# Tuning a nanobody against a Peronosporaceae RxLR effector candidate

A histidine, able both to stack against rings and to form hydrogen bonds, sits among small hydrophobic side chains on a helical face of this target, an RxLR effector candidate protein from Peronosporaceae.

Target sequence, possibly a single domain: MYLAPGVDSPIQRNVQQAKSYLEKACDANFAPACHNLAVMYKKGDNGVPKDEAKYEEYCAKTKKLVEQAGGMSSIKST

Starting nanobody (VHH): QVQLVESGGGLVQAGGSLRLSCAASGYTSSFFFEGWYRQAPGKERELVAGIFIDNDGPYYADSVKGRFTISRDNAKNTVYLQMNSLKPEDTAVYYCAAADSGTPGSFYWGQGTQVTVSS

Structure prediction before any mutation:
Amino acid sequence: MYLAPGVDSPIQRNVQQAKSYLEKACDANFAPACHNLAVMYKKGDNGVPKDEAKYEEYCAKTKKLVEQAGGMSSIKST
Amino acid sequence: QVQLVESGGGLVQAGGSLRLSCAASGYTSSFFFEGWYRQAPGKERELVAGIFIDNDGPYYADSVKGRFTISRDNAKNTVYLQMNSLKPEDTAVYYCAAADSGTPGSFYWGQGTQVTVSS
Repeated sequence: MYLAPGVDSPIQRNVQQAKSYLEKACDANFAPACHNLAVMYKKGDNGVPKDEAKYEEYCAKTKKLVEQAGGMSSIKST
Repeated sequence: QVQLVESGGGLVQAGGSLRLSCAASGYTSSFFFEGWYRQAPGKERELVAGIFIDNDGPYYADSVKGRFTISRDNAKNTVYLQMNSLKPEDTAVYYCAAADSGTPGSFYWGQGTQVTVSS
């Protein structure tokens, strides 16, 4: 889940909850969650400051998971 | 229902160029990744080029850097792979792929398009 920039007070709580869900999903190797975390740290939402090191970490994990899905996932040989 | 349809494959002489197209239909707004894989006879499928939404620039495999360019036309919902300076070792079935960020996440594949590079 990607959250828009500029957050009202009720939405600040939802951003922290969304981040927590994404962290758990990424820890379970769900690539979309890792990607969304990378974007969060790149842009820096309310309650989630920019962090280049975390951005790079989650980008690397996202790429590895996508590469593994393509190489490990067999849809068919022609 | 997401469908990916490749086109543009064929036979080309070494040194030539081809442009592959992957037209996506259905609900595509949640894709976080779109890219091209290839599988040569007797080899495993490998990621050739990919675009991750909102990230810095495309990814390329070392074997194709400087020769292949991936791009996206958002208006046509189509991803392209421009393949220049083709070599016989580029001969493979090329697959368009996309990954959905929904819950649960999904990985979608096209049927593949044959690229054959003759010497």

Numbering runs sequentially along each chain and follows no antibody scheme. All structures and binding outcomes here are computed, and none has been checked by experiment. The starting nanobody has no reliably predicted binding position.

## Variant 1: N55D and F107R

With N55D in CDR2 and F107R in CDR3, computed binding goes down. Both mutations add charge, but neither design docks convincingly, so contacts cannot explain the drop.

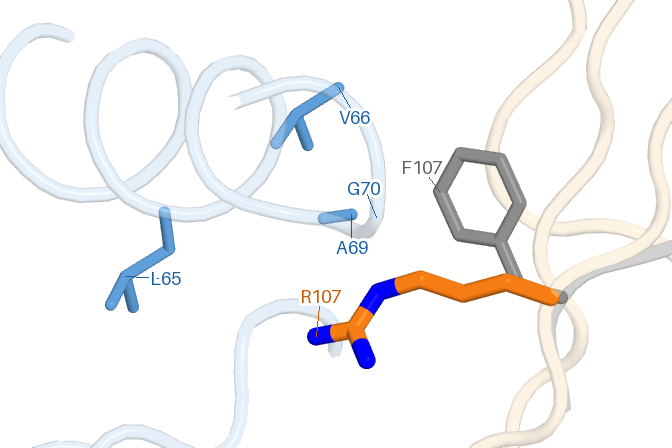
F107R near target L65, V66, A69 and G70, with the old side chain gray, the new one orange and target residues blue. Throughout, dashed lines are the polar contacts of just the one model drawn; the discussion ignores those that don't recur across predictions.

## Variant 2: F52L and S101R

F52L in CDR2 and S101R in CDR3 are expected to reduce affinity relative to the start. The binder loses a ring and gains a long cationic side chain, and its placement remains uncertain.

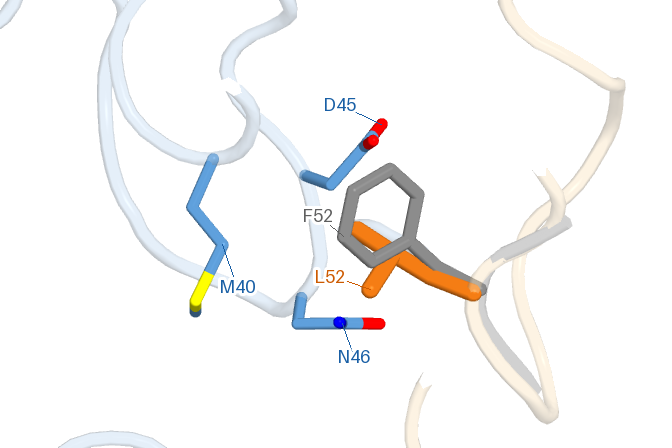
F52L near target M40, D45 and N46, with the old binder laid onto the new pose.

## Variant 3: F33S, D56N and Y59I

The variant with F33S in CDR1 plus D56N and Y59I in CDR2 is expected to be a weaker binder than the start. It gives up aromatic surface and a negative charge, with no dependable interface to show which matters.

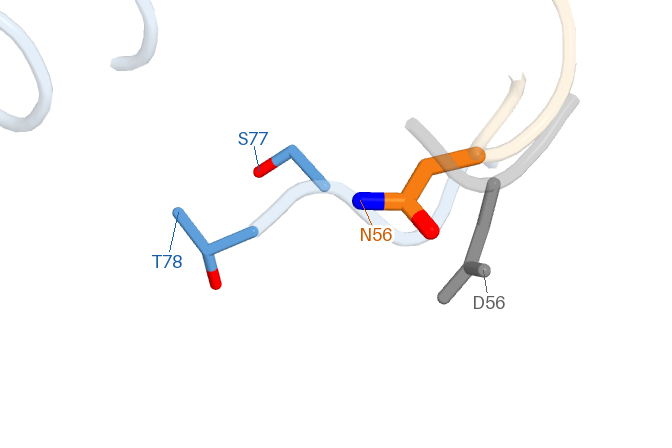
D56N near target S77 and T78, with the old binder laid onto the new pose.

## Variant 4: D56G, S101Y and G105N

D56G, S101Y and G105N leave computed binding about the same. The nanobody still finds no clear position despite the larger CDR3 side chains, and the start remains the best design so far.

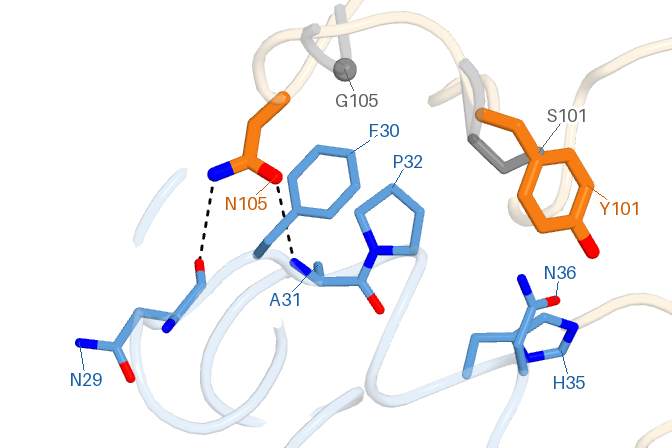
S101Y and G105N near target N29, F30, A31, P32, H35 and N36.

## Variant 5: F32N and N55E

Computed binding falls with F32N in CDR1 and N55E in CDR2. An acid at binder position 55 has again accompanied a loss, but there are no trustworthy contacts to say why.

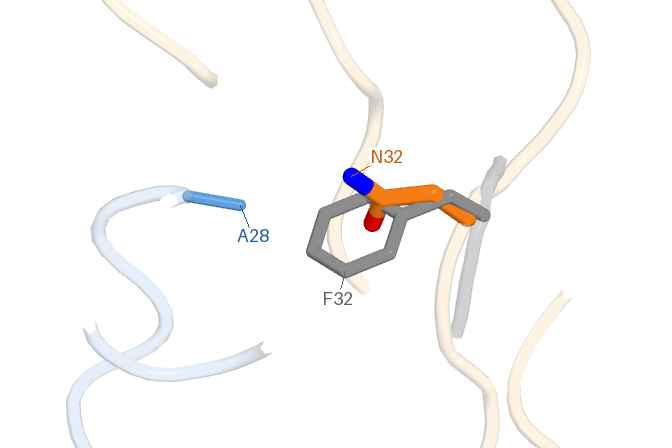
F32N near target A28, with the old binder laid onto the new pose.

## Variant 6: N55Y and S101F

With N55Y and S101F, computed binding goes up sharply, and the nanobody now takes a defined position. Binder Y55 lies against target H35, A38, V39 and C59 and hydrogen bonds to H35 and T62. Binder F101 also rests on H35.

Tyrosine suits such a mixed patch, since its ring covers hydrophobic surface while its hydroxyl can reach polar partners. N55Y looks like the larger contributor, though the mutations are not tested separately. This becomes the best design so far.

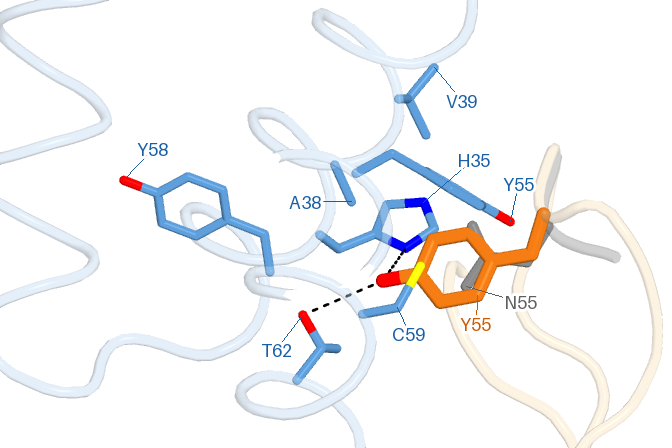
N55Y among target H35, A38, V39, C59 and T62.

## Variant 7: F32I and F33I

F32I and F33I in CDR1 are expected to reduce affinity greatly. Binder F32 had covered target A31, P32, H35 and V66, with binder F33 also against V66. The variant no longer docks reliably. Isoleucine is still hydrophobic, so the reach or flat shape of at least one ring probably matters.

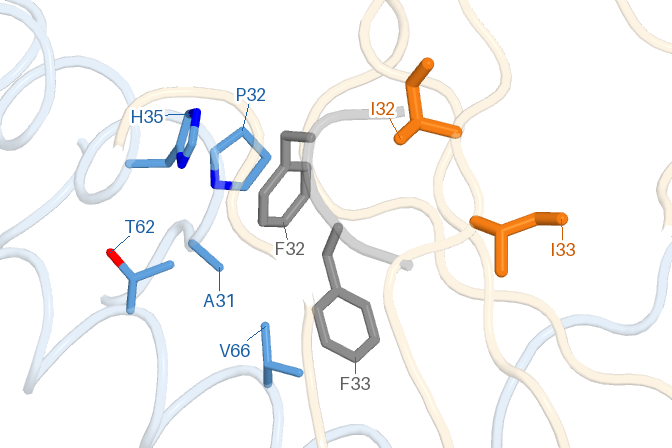
F32I and F33I laid onto the earlier pose, near target A31, P32, H35 and V66.

## Variant 8: D100S, G102Y and F107R

Combining D100S, G102Y and F107R in CDR3 gives what is expected to be a weaker binder. Binder position 100 grazes target P32 either way, while Y102 loses the glycine's faint contact with target F30. Binder R107 keeps target V66 but loses A69, plausibly because a charged group fits this nonpolar patch poorly.

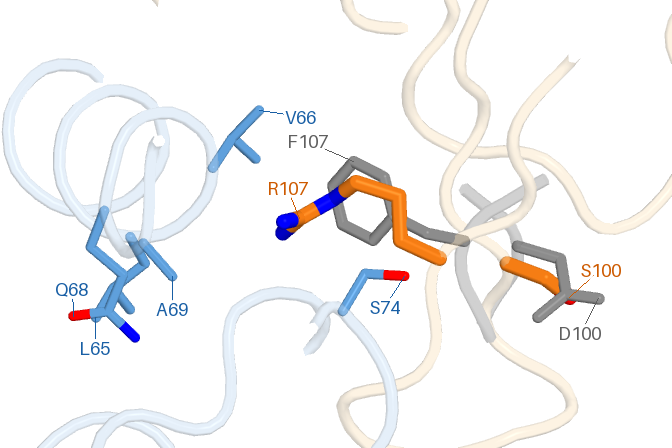
F107R and D100S, with target L65, V66, Q68, A69 and S74.

## Variant 9: F33T and I53V

Computed binding drops steeply with F33T and I53V, and the predicted placement becomes unreliable. Binder F33 had leaned on target V66, while I53 lay against target H35 and hydrogen bonded to it through the backbone. Valine retains that backbone, so lost side-chain bulk at either position is the likelier cause.

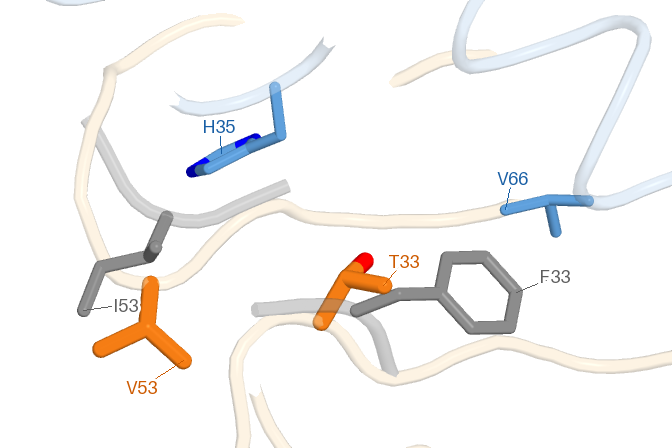
F33T and I53V laid onto the earlier pose, near target H35 and V66.

## Variant 10: A99M and F101Y

A99M and F101Y in CDR3 are expected to enhance affinity over variant 6. Binder A99 made no lasting contact, whereas the longer methionine just reaches target A31 and A69. Binder Y101 keeps a ring on target H35, and F107 gains contact with target G70. Fuller packing may explain the gain, and both mutations carry forward.

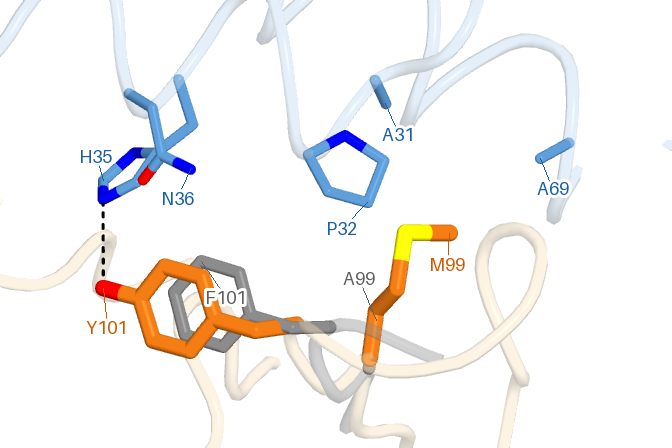
F101Y and A99M near target A31, P32, H35, N36 and A69.

## Variant 11: D54Q, D56W and Y59R

With D54Q, D56W and Y59R in CDR2, the nanobody is expected to be a much weaker binder. Binder D54 had touched target V39 and formed a salt bridge with K43. Binder D56 had paired with target K42, despite the like charge of nearby E52, and made packing and backbone hydrogen-bond contacts with target Y55. Binder Y59 had rested on target K63.

No convincing pose survives. Removing the acids and placing arginine beside a lysine probably spoils the charge match, and tryptophan's bulk may add to the trouble.

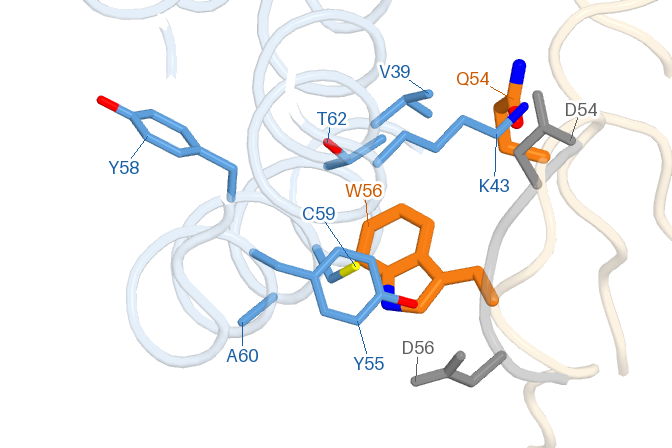
D56W and D54Q laid onto the earlier pose, near target V39, K43, Y55 and Y58.

## Variant 12: F31L, G102Y and G105N

Computed binding rises above that of variant 10 with F31L, G102Y and G105N. Binder N105 hydrogen bonds to the target backbone at N29 and A31, where glycine had no stable contact. Binder position 31 stays off the interface, and position 102 only brushes target F30 before and after. Elsewhere, binder M99 settles onto target V66, while Y101 leaves target H35.

The new amide is the most visible explanation. It probably needs an established interface, because variant 4 included G105N without benefit. All three mutations join the best design so far.

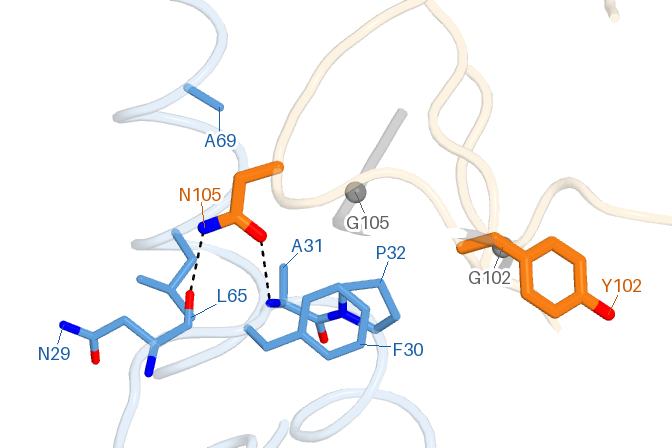
G105N and G102Y near target N29, F30, A31 and P32.

## Variant 13: D100S, S106R and F107R

A large loss of affinity is expected from D100S, S106R and F107R. Binder S100 still skims target P32, and position 106 remains out of steady contact. Binder R107 hydrogen bonds to the target backbone at V66 and A69 but gives up the ring's packing against V66. Binder Y101 also loses its contact with target N36. The new bonds may not repay the cost of partly burying a charge.

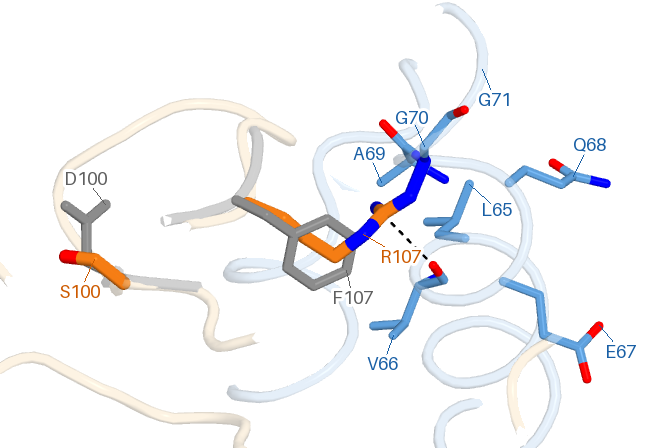
F107R and D100S, with target V66, A69, G70 and their neighbors.

## Variant 14: G57K and F107R

G57K in CDR2 and F107R send computed binding far below that of variant 12. Binder position 57 has no persistent contact with either residue. Binder R107 again bonds to the target backbone but loses packing against V66 and G70. Framework R45 loses its hydrogen bond to target G70, and binder Y101 leaves target N36. The contacts point toward F107R, although K57 could act indirectly.

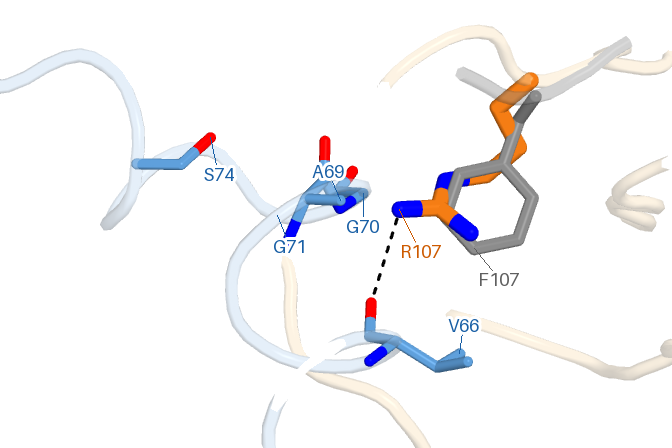
F107R near target V66, A69, G70, G71 and S74.

## Variant 15: F32Q and F107R

The F32Q and F107R variant is expected to be a far weaker binder. Binder Q32 keeps target H35 but loses A31 and P32, and R107 retains only target A69. Hydrogen bonds disappear from binder R45, Y55 and N105 to target G70, H35 and N29, respectively. New packing of binder Y55 on target T62 and binder M99 on target P32 apparently cannot make up for the missing rings.

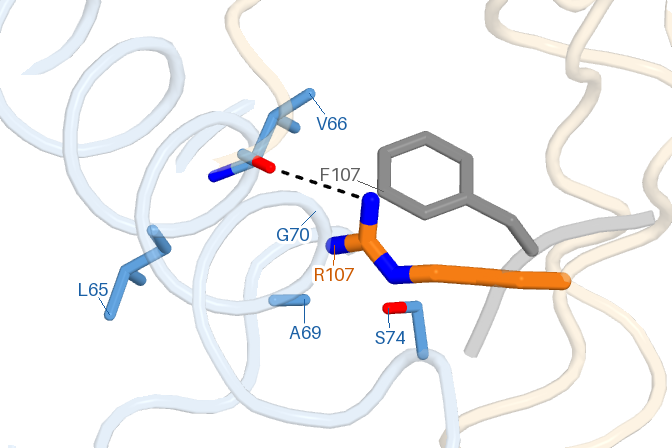
F107R near target L65, V66, A69, G70 and S74.

## Variant 16: F52S, Y59L and S106Y

F52S, Y59L and S106Y are expected to reduce affinity severely. Binder F52 had covered target T62 and V66, and Y59 had lain along target K63 while hydrogen bonding to E67. Binder S106 had no regular partner. The variant has no dependable placement, most likely because serine and leucine cannot replace those CDR2 rings.

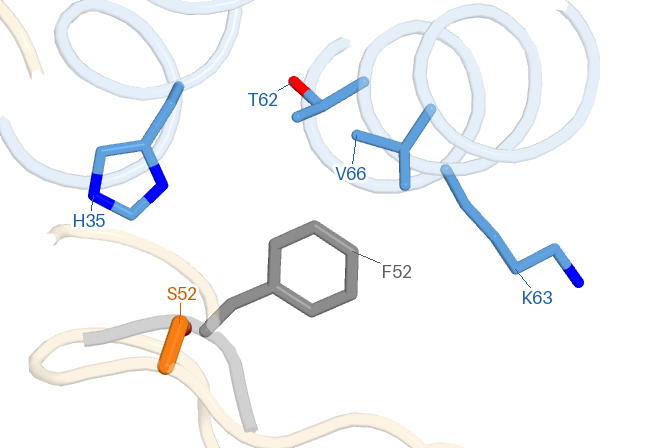
F52S laid onto the earlier pose, near target H35, T62, K63 and V66.

## The resulting design

Variant 12 is the best overall, carrying F31L, N55Y, A99M, S101Y, G102Y and G105N relative to the start. It is expected to be a much stronger binder, although its predicted interface is only moderately confident.

Final sequence: QVQLVESGGGLVQAGGSLRLSCAASGYTSSLFFEGWYRQAPGKERELVAGIFIDYDGPYYADSVKGRFTISRDNAKNTVYLQMNSLKPEDTAVYYCAAMDYYTPNSFYWGQGTQVTVSS

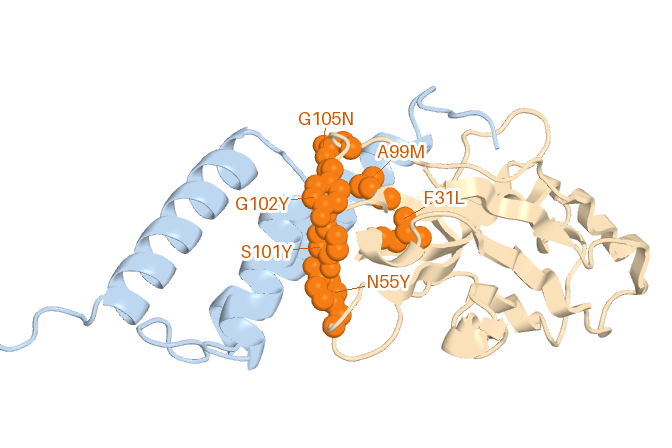
The final complex, with the target pale blue, the binder pale orange and side chains that differ from the start as orange spheres.

## What this target wants from a binder

The predictions favor aromatic coverage around target H35 and V66. Binder Y55, F32 and I53 surround H35, with the tyrosine also supplying hydrogen bonds, while binder F33, F52, M99 and F107 cover V66. Framework Y37, R45, L47 and W109 extend the interface along target V66, E67 and G70.

At the edges, the models favor acids at binder positions 54 and 56 facing target K43 and K42. They also favor tyrosine at binder position 59 beside target K63 and E67, and asparagine at 105 for the target backbone at N29 and A31.

The predictions argue against shrinking the contacting rings, removing the CDR2 acids or putting arginine at binder position 107, even where it adds hydrogen bonds. Because every variant combines mutations, each preference at a single position remains an inference.